Designing a nanobody against a PqqD family protein

The surface that this nanobody covers is an exposed β-strand and the neighbouring helices of a PqqD family protein from a Leptospiraceae bacterium. The strand offers backbone hydrogen bonds, while the helices present a mixture of hydrophobic and charged side chains. Structures and outcomes here are all model predictions, so experiments might show different effects on binding.

Target sequence: MNQVMQNKAITPETIFKAGQDVSWREVDGQVVCMHLDNGEYFTLNGAAGVVWRSVLDGKNIHETAEQLKETYGIEAERAATDAQNFVRDLLESGLIEPAA

Starting nanobody: QVQLVETGGGLVQAGGSLRLSCAASGNFYGIVSMGWYRQAPGKQRELVAAITGGGIINYADSVQGRFTISRDNAKNAVYLQMNSLTPEDTAVYFCNAIVYVSRPGDITANYWGQGTQVTVSS

This is the structural model for those sequences.
Amino acid sequence: MNQVMQNKAITPETIFKAGQDVSWREVDGQVVCMHLDNGEYFTLNGAAGVVWRSVLDGKNIHETAEQLKETYGIEAERAATDAQNFVRDLLESGLIEPAA
Amino acid sequence: QVQLVETGGGLVQAGGSLRLSCAASGNFYGIVSMGWYRQAPGKQRELVAAITGGGIINYADSVQGRFTISRDNAKNAVYLQMNSLTPEDTAVYFCNAIVYVSRPGDITANYWGQGTQVTVSS
């Protein structure tokens, strides 16, 4: 796993990149991500797909939350919570890692 | 994050039976489906049988009537009873699970076991 649980905290300004040996593509409006080493794959639907595209486009968590707010018309606090939760899921699944 | 452990493979004579077991462990919200695939040398991995969280079952035509898939929801386990085995059933059998990661709907994950060898001698 490229992310060593470093002493650095994940913050709203953290930028991410695709995890090592992760491949992805869009199929029928869904994002499919695969670990090339073992063939485990994840299907990201709805808001999870929005988060994926945002963070892979270089957006930080704060900017990603703004994308969710605008896309779904939800309150800023909920959008921030959702963005953090989706990012956590992607990190724990090894699909993304901190870029810097 | 999720591990699938297969047991029950081995060597058996044609006409015999084996029962495969697979249990899912680790952190996940729930099971979308579990099932068994197999891969013989030089061939593509193929579906053998699968069962959804709602109880819908599919079998490959080649095993219909000989194999029975079942599951134990409390153990997050799936079983494959294989009867009337023939040498053409010889393969590595892989457990497969599709799970909800943390909540229904948004993220699902697909996992494979390491495989268990089934060898049917003539």
């Amino acid at each position: 796993m490229n992310q060593v649980m470093q002493n650095k905290a994940i913050t709203p300004e953290t930028i991410f990149k695709a995890g090592q040996d992760v491949s992805w593509r869009e199929v029928d409006g869904q994002v499919v991500c695969m670990h090339l080493d073992n063939g485990e794959y994840f299907t990201l639907n709805g808001a999870a797909g929005v988060v994926w595209r945002s963070v892979l486009d270089g957006k930080n968590i704060h900017e990603t939350a703004e994308q969710l707010k605008e896309t779904y018309g939800i309150e800023a606090e909920r959008a921030a919570t959702d963005a953090q939760n989706f990012v956590r899921d992607l990190l724990e699944s090894g699909l993304i890692e901190p870029a810097a | 994050q999720v591990q699938l452990v297969e047991t029950g493979g081995g060597l058996v004579q044609a006409g015999g039976s084996l029962r495969l077991s697979c249990a899912a462990s680790g952190n996940f919200y729930g099971i979308v489906s579990m099932g068994w695939y197999r891969q013989a040398p030089g061939k593509q991995r193929e579906l053998v049988a699968a069962i959804t969280g709602g109880g819908i079952i599919n079998y490959a035509d080649s095993v219909q009537g000989r194999f029975t898939i079942s599951r134990d929801n409390a153990k997050n386990a799936v079983y494959l009873q294989m009867n009337s085995l023939t040498p053409e059933d010889t393969a590595v059998y892989f457990c497969n699970a599709i799970v909800y990661v943390s909540r229904p709907g948004d993220i699902t994950a697909n996992y494979w076991g390491q495989g268990t060898q089934v060898t049917v001698s003539s």

Residues are numbered sequentially along each chain, without an antibody numbering scheme. The starting nanobody binds in the model through its CDR3 loop, whose Asp106, Thr108 and Asn110 form backbone hydrogen bonds with the target's Asn45, Thr43 and Tyr41, respectively. Every mutation is in the nanobody, and each mutant is made from and compared with the current lead, initially this starting design.

1. Arg103 changes to Val and Ile107 to Val. The arginine forms a salt bridge with the target's Asp89 and rests on Phe86, while the isoleucine packs against Leu44, Ala48 and Phe86. The modelled interface deteriorates, and the starting design remains the lead. The mutant has no reliable placement on the target. Removing a charge pair or shortening a hydrophobic side chain could each be responsible.

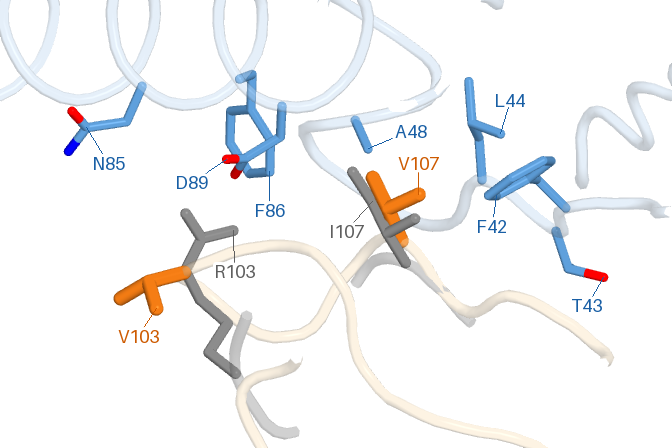
Arg103 to Val and Ile107 to Val near the target's Leu44, Ala48, Phe86 and Asp89, with old side chains gray, new ones orange and target residues blue. In every panel, a dashed line is a polar contact in that particular model; some don't hold up in repeat predictions, and the text doesn't count them.

2. The mutation is Asp106 to Phe. Besides its backbone bond to the target's Asn45, the aspartate lies against Phe86. Computed binding goes up sharply, and this mutant becomes the lead. Phe106 keeps both contacts and adds packing on Ala47, so an aromatic ring probably suits this nonpolar patch better than a carboxylate, which is costly to shield from water. Its neighbours adjust too: Ile107 reaches the target's Leu90, Arg103 switches its salt bridge from Asp89 to Asp82, and Ser102 packs against Asp89 instead of hydrogen bonding to it.

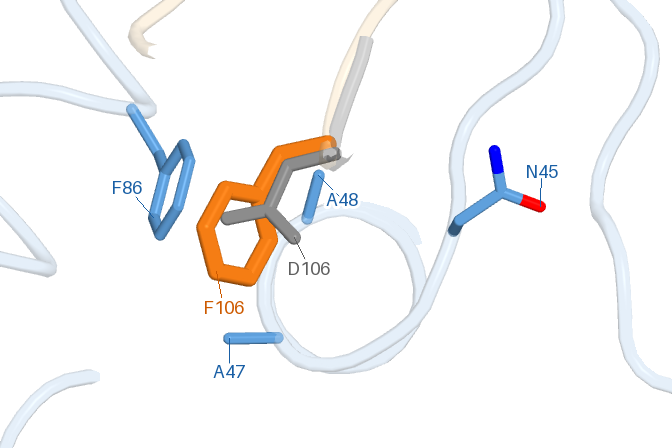
Asp106 to Phe, with the target's Asn45, Ala47, Ala48 and Phe86.

3. Val101, which packs on the target's Phe42, changes to Tyr. The mutation is predicted to destabilize the complex greatly and is dropped. Tyr101 still touches Phe42, extends to Asp89 and Ser93, and hydrogen bonds to the Ser93 backbone. However, the nanobody's Ile107 loses Leu90, and Ser102 and Arg103 also rearrange their contacts. The larger ring may push the loop out of its preferred seat, at a cost that the added contacts do not repay.

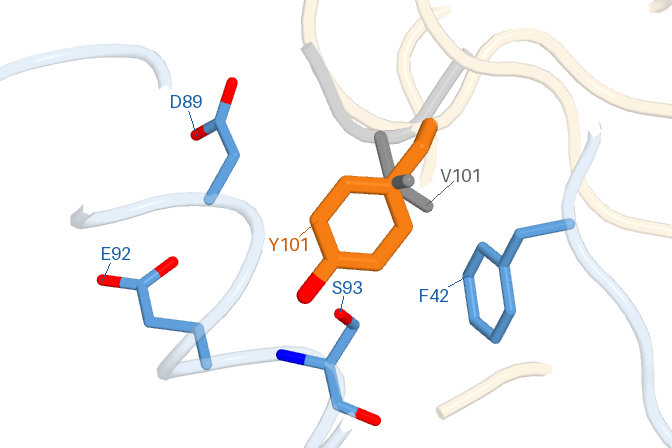
Val101 to Tyr, with the target's Phe42, Asp89, Glu92 and Ser93.

4. In CDR1, Tyr29 changes to Thr. The tyrosine only grazes the target's Arg88 and Asp89. The mutant is expected to be a much weaker binder, so Tyr29 stays. Threonine makes no consistent contact with the target, and Ile107 again loses Leu90. Such light direct contacts hardly explain so large an effect; perhaps the tyrosine also helps position CDR3.

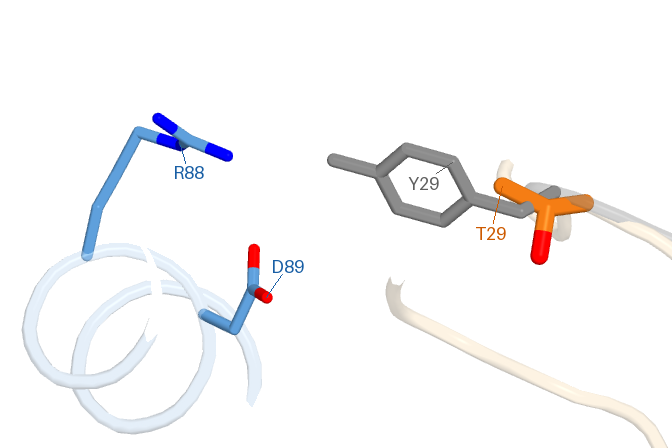
Tyr29 to Thr, with the target's Arg88 and Asp89.

5. This mutant combines Arg103 to Lys with Phe106 to Leu. Arg103 pairs with the target's Asp82, close to the like charge of Arg78, and Phe106 packs on Ala47 and Phe86. Computed binding goes down steeply, and neither mutation is kept. Lys103 loses the salt bridge and merely brushes Asp89. Leu106 retains the backbone bond and packs on Asn45, Ala47 and Phe86, while the nanobody's Pro104 also meets Phe86. The lost charge pair or the lost flat ring could account for the decline.

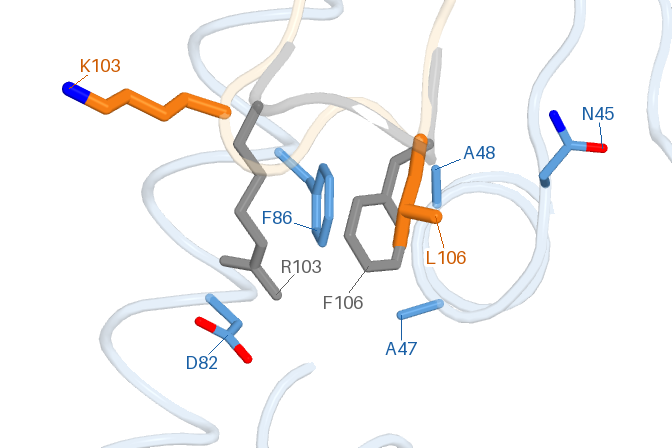
Arg103 to Lys and Phe106 to Leu, with the target's Asn45, Ala47, Asp82 and Phe86.

6. Ala109 changes to Val and Asn110 to Ser. The alanine sits against the target's Phe42, and the asparagine packs on Tyr41 while pairing with its backbone. Together the mutations are predicted to be severely damaging, and the lead is unchanged. The model cannot settle on a bound arrangement. Crowding at 109 or reduced packing at 110 might disturb the strand pairing, but this mutant cannot distinguish them.

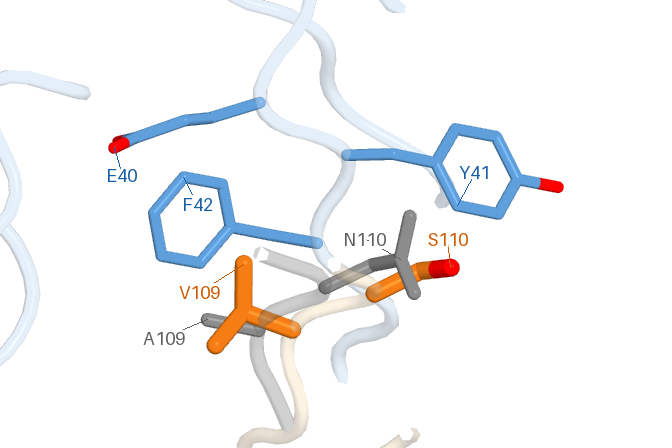
Ala109 to Val and Asn110 to Ser, with the target's Glu40, Tyr41 and Phe42.

7. Ile56 changes to Thr and Asn110 to Phe. Ile56, in CDR2, has no persistent target contact, whereas Asn110 lies on the target's Tyr41. The modelled interface improves, and both mutations pass into the new lead. Phe110 preserves the backbone bond and packs on Thr43 as well as Tyr41, while Thr56 stays clear of the target. Broader coverage of the strand by the ring is the likelier explanation, although the two mutations are not separated.

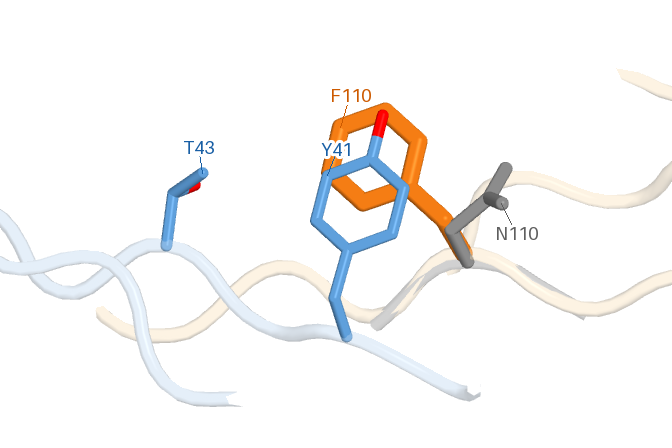
Asn110 to Phe, with the target's Tyr41 and Thr43.

8. Gly105, in marginal contact with the target's Asn45, changes to Leu. The modelled interface deteriorates badly, and the glycine is retained. No dependable binding position emerges. Glycine can adopt backbone angles unfavourable to other residues, and the loop may need this freedom to turn just before Phe106.

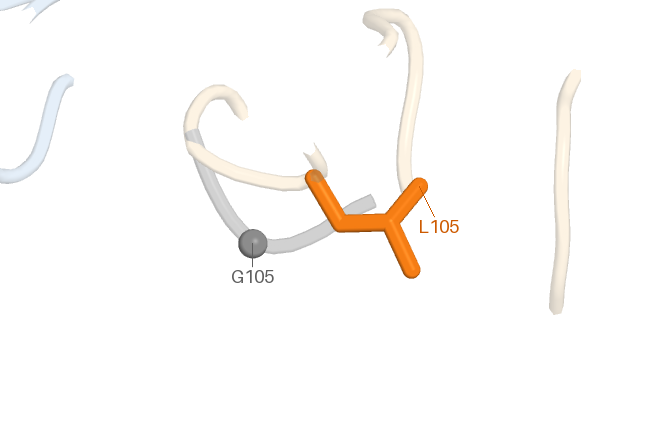
Gly105 to Leu, with no target residue close enough to be drawn.

9. Ala109 to Val is now made alone, at the contact with the target's Phe42. The mutation is predicted to destabilize the complex strongly and is discarded. The nanobody again lacks a well-defined position, so this change could suffice to explain mutant 6. Valine normally suits β-strands, which suggests that the difficulty is too little room against Phe42.

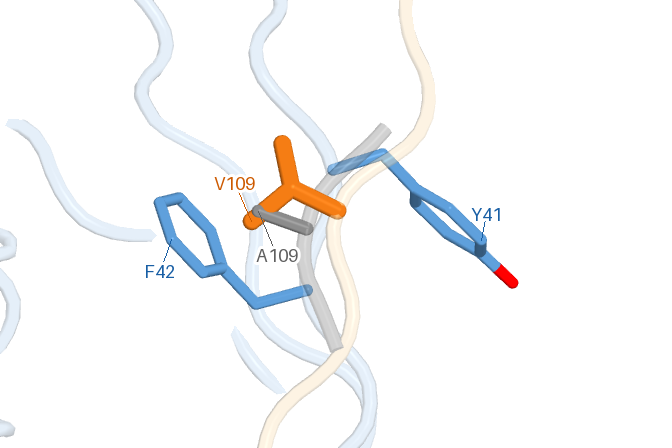
Ala109 to Val, with the target's Tyr41 and Phe42.

10. Phe106 changes to Trp and Thr108 to Trp. Phe106 covers the target's Ala47 and Phe86, and Thr108 pairs with the backbone of Thr43. A much weaker binder is expected, and the lead stands. The modelled complex is too uncertain for contacts to be read. Either bulky indole ring, or both, may keep the two backbones from approaching closely.

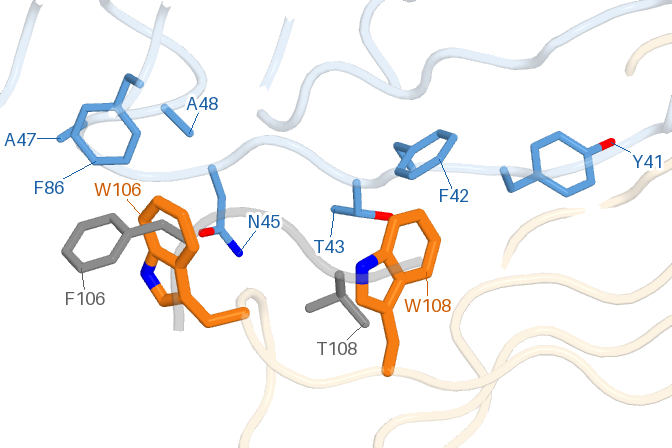
Phe106 to Trp and Thr108 to Trp, with the target's Thr43, Asn45, Ala47 and Phe86.

11. Phe110, which spans the target's Tyr41 and Thr43, changes to Glu. Computed binding falls a long way, so Phe110 stays. The mutant finds no convincing fit on the target. Glutamate gives up the ring's packing and introduces a negative charge not far from the target's Glu40, both plausible penalties.

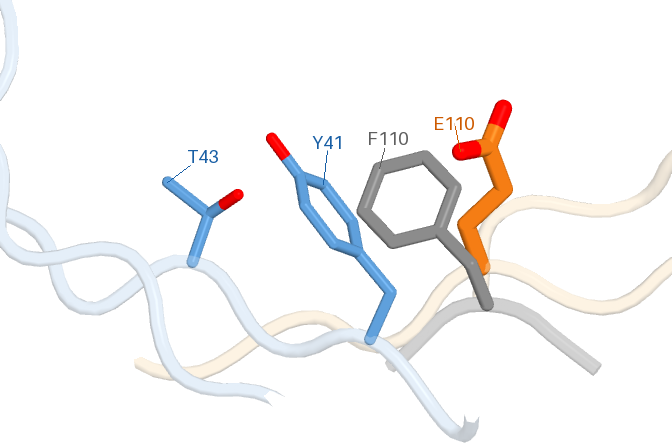
Phe110 to Glu, with the target's Tyr41 and Thr43.

12. Arg103 to Lys is paired with Phe110 to Ser. The arginine bridges to the target's Asp82, and the phenylalanine packs on Tyr41 and Thr43. The combination is predicted to be damaging and is not adopted. Lys103 maintains the salt bridge, and Ser110 keeps the backbone bond and packing at Tyr41 but does not reach Thr43. That missing contact makes the serine the more likely cause.

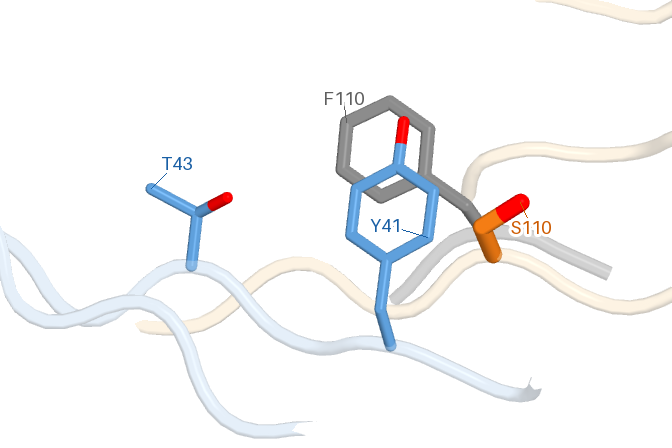
Phe110 to Ser, with the target's Tyr41 and Thr43.

13. Ile107 changes to Leu and Ala109 to Met. Ile107 nestles among the target's Leu44, Ala48 and Leu90, and Ala109 meets Phe42. The pair is predicted to destabilize the complex severely, leaving the lead as it is. No trustworthy bound structure results. Methionine may overfill the space at 109, as valine seems to, although leucine's different branching could also fit poorly at 107.

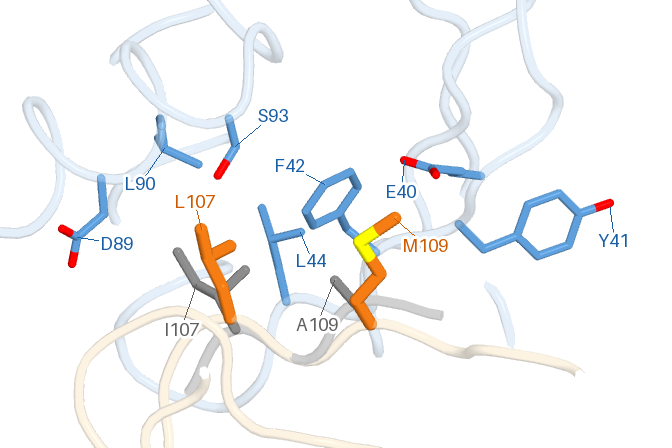
Ile107 to Leu and Ala109 to Met, with the target's Phe42, Leu44 and Leu90.

14. Arg103 to Lys is made by itself, at the salt bridge with the target's Asp82. The mutation is predicted to be tolerated, with binding about unchanged, and the lead keeps its arginine. Lys103 forms the same bridge and packs on Phe86, though it lies near the positive Arg78. Either basic residue apparently serves. This points to Ser110 as the liability in mutant 12 and, less directly because the lead has since changed, to Leu106 in mutant 5.

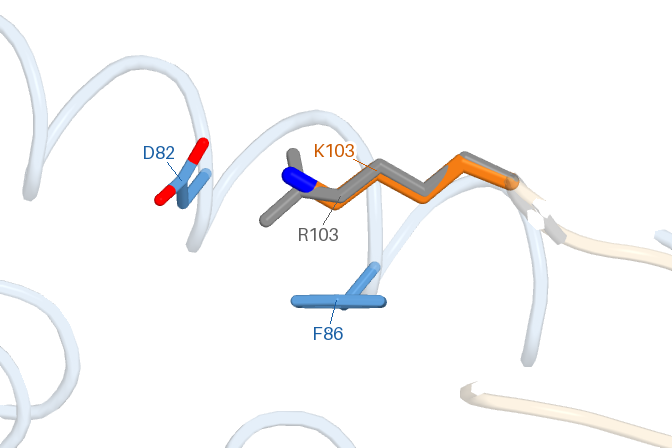
Arg103 to Lys, with the target's Asp82 and Phe86.

15. Phe106 changes back to Asp, at the site against the target's Ala47 and Phe86. The modelled interface deteriorates greatly, and the phenylalanine is kept. Asp106 holds on to the Asn45 backbone and Phe86 but loses Ala47. Ile107 also leaves Leu90, Arg103 parts from Asp82, and Ser102 resumes its hydrogen bond to Asp89. This near reversal of mutant 2 suggests that the ring helps seat the surrounding loop.

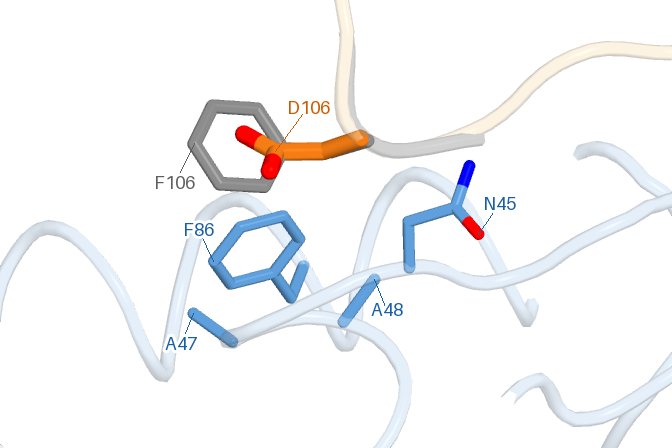
Phe106 to Asp, with the target's Asn45, Ala47, Ala48 and Phe86.

16. Tyr111, which packs against the target's Glu40, changes to Leu. The mutation is predicted to be advantageous and joins the lead. Leu111 still packs on Glu40, and the adjacent framework residue Trp112 gains a hydrogen bond from its backbone to that glutamate. The smaller side chain may let the end of the loop lie closer to the target.

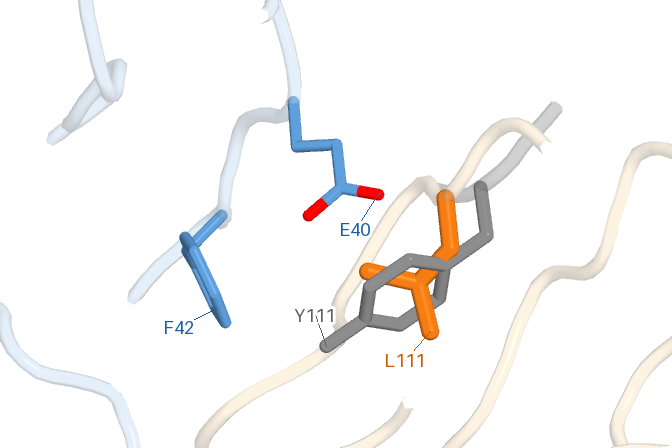
Tyr111 to Leu, with the target's Glu40 and Phe42.

17. Phe110, lying across the target's Tyr41 and Thr43, changes to Leu. Computed binding goes down sharply, and the mutation is set aside. Leu110 retains the backbone bond and packing at Tyr41, but the Thr43 contact disappears, as does Trp112's bond to Glu40. Hydrophobicity alone seems insufficient: of the residues modelled here, only phenylalanine is seen to cover both Tyr41 and Thr43.

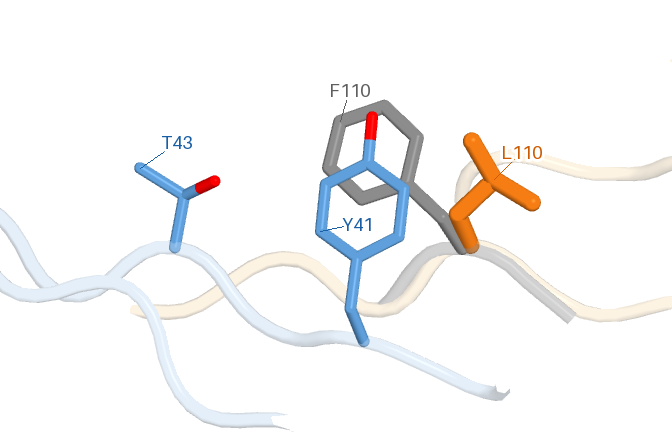
Phe110 to Leu, with the target's Tyr41 and Thr43.

The best design overall is mutant 16, which carries Ile56 to Thr, Asp106 to Phe, Asn110 to Phe and Tyr111 to Leu. Its interface is modelled with confidence, and it is expected to be a much stronger binder than the starting nanobody.

Final nanobody: QVQLVETGGGLVQAGGSLRLSCAASGNFYGIVSMGWYRQAPGKQRELVAAITGGGTINYADSVQGRFTISRDNAKNAVYLQMNSLTPEDTAVYFCNAIVYVSRPGFITAFLWGQGTQVTVSS

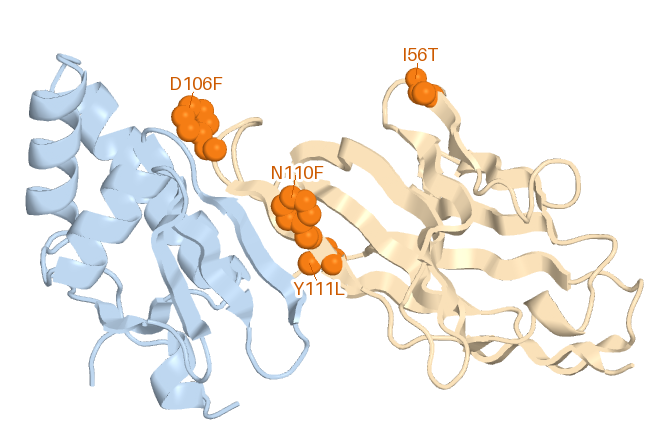
The final complex, with the target pale blue, the nanobody pale orange and the side chains that differ from the start as orange spheres.

For this target, the predictions favor a CDR3 that pairs its backbone with the target's Tyr41, Thr43 and Asn45 and carries closely fitted hydrophobic side chains. They favor phenylalanine at nanobody position 106, against Ala47 and Phe86, and at 110, across Tyr41 and Thr43. Ile107 fits among Leu44, Ala48 and Leu90, though it is never varied alone, and the compact Val101 and Ala109 suit Phe42. Around this core, the preferred residues are arginine or lysine at 103 near Asp82, glycine at 105, leucine at 111 beside Glu40, and Tyr29, which hydrogen bonds to Arg88 in the final model. The predictions argue against extra bulk at 101, 105 or 109, acidic residues at 106 or 110, paired tryptophans at 106 and 108, and leucine as a substitute for Phe110 or, less certainly, Phe106.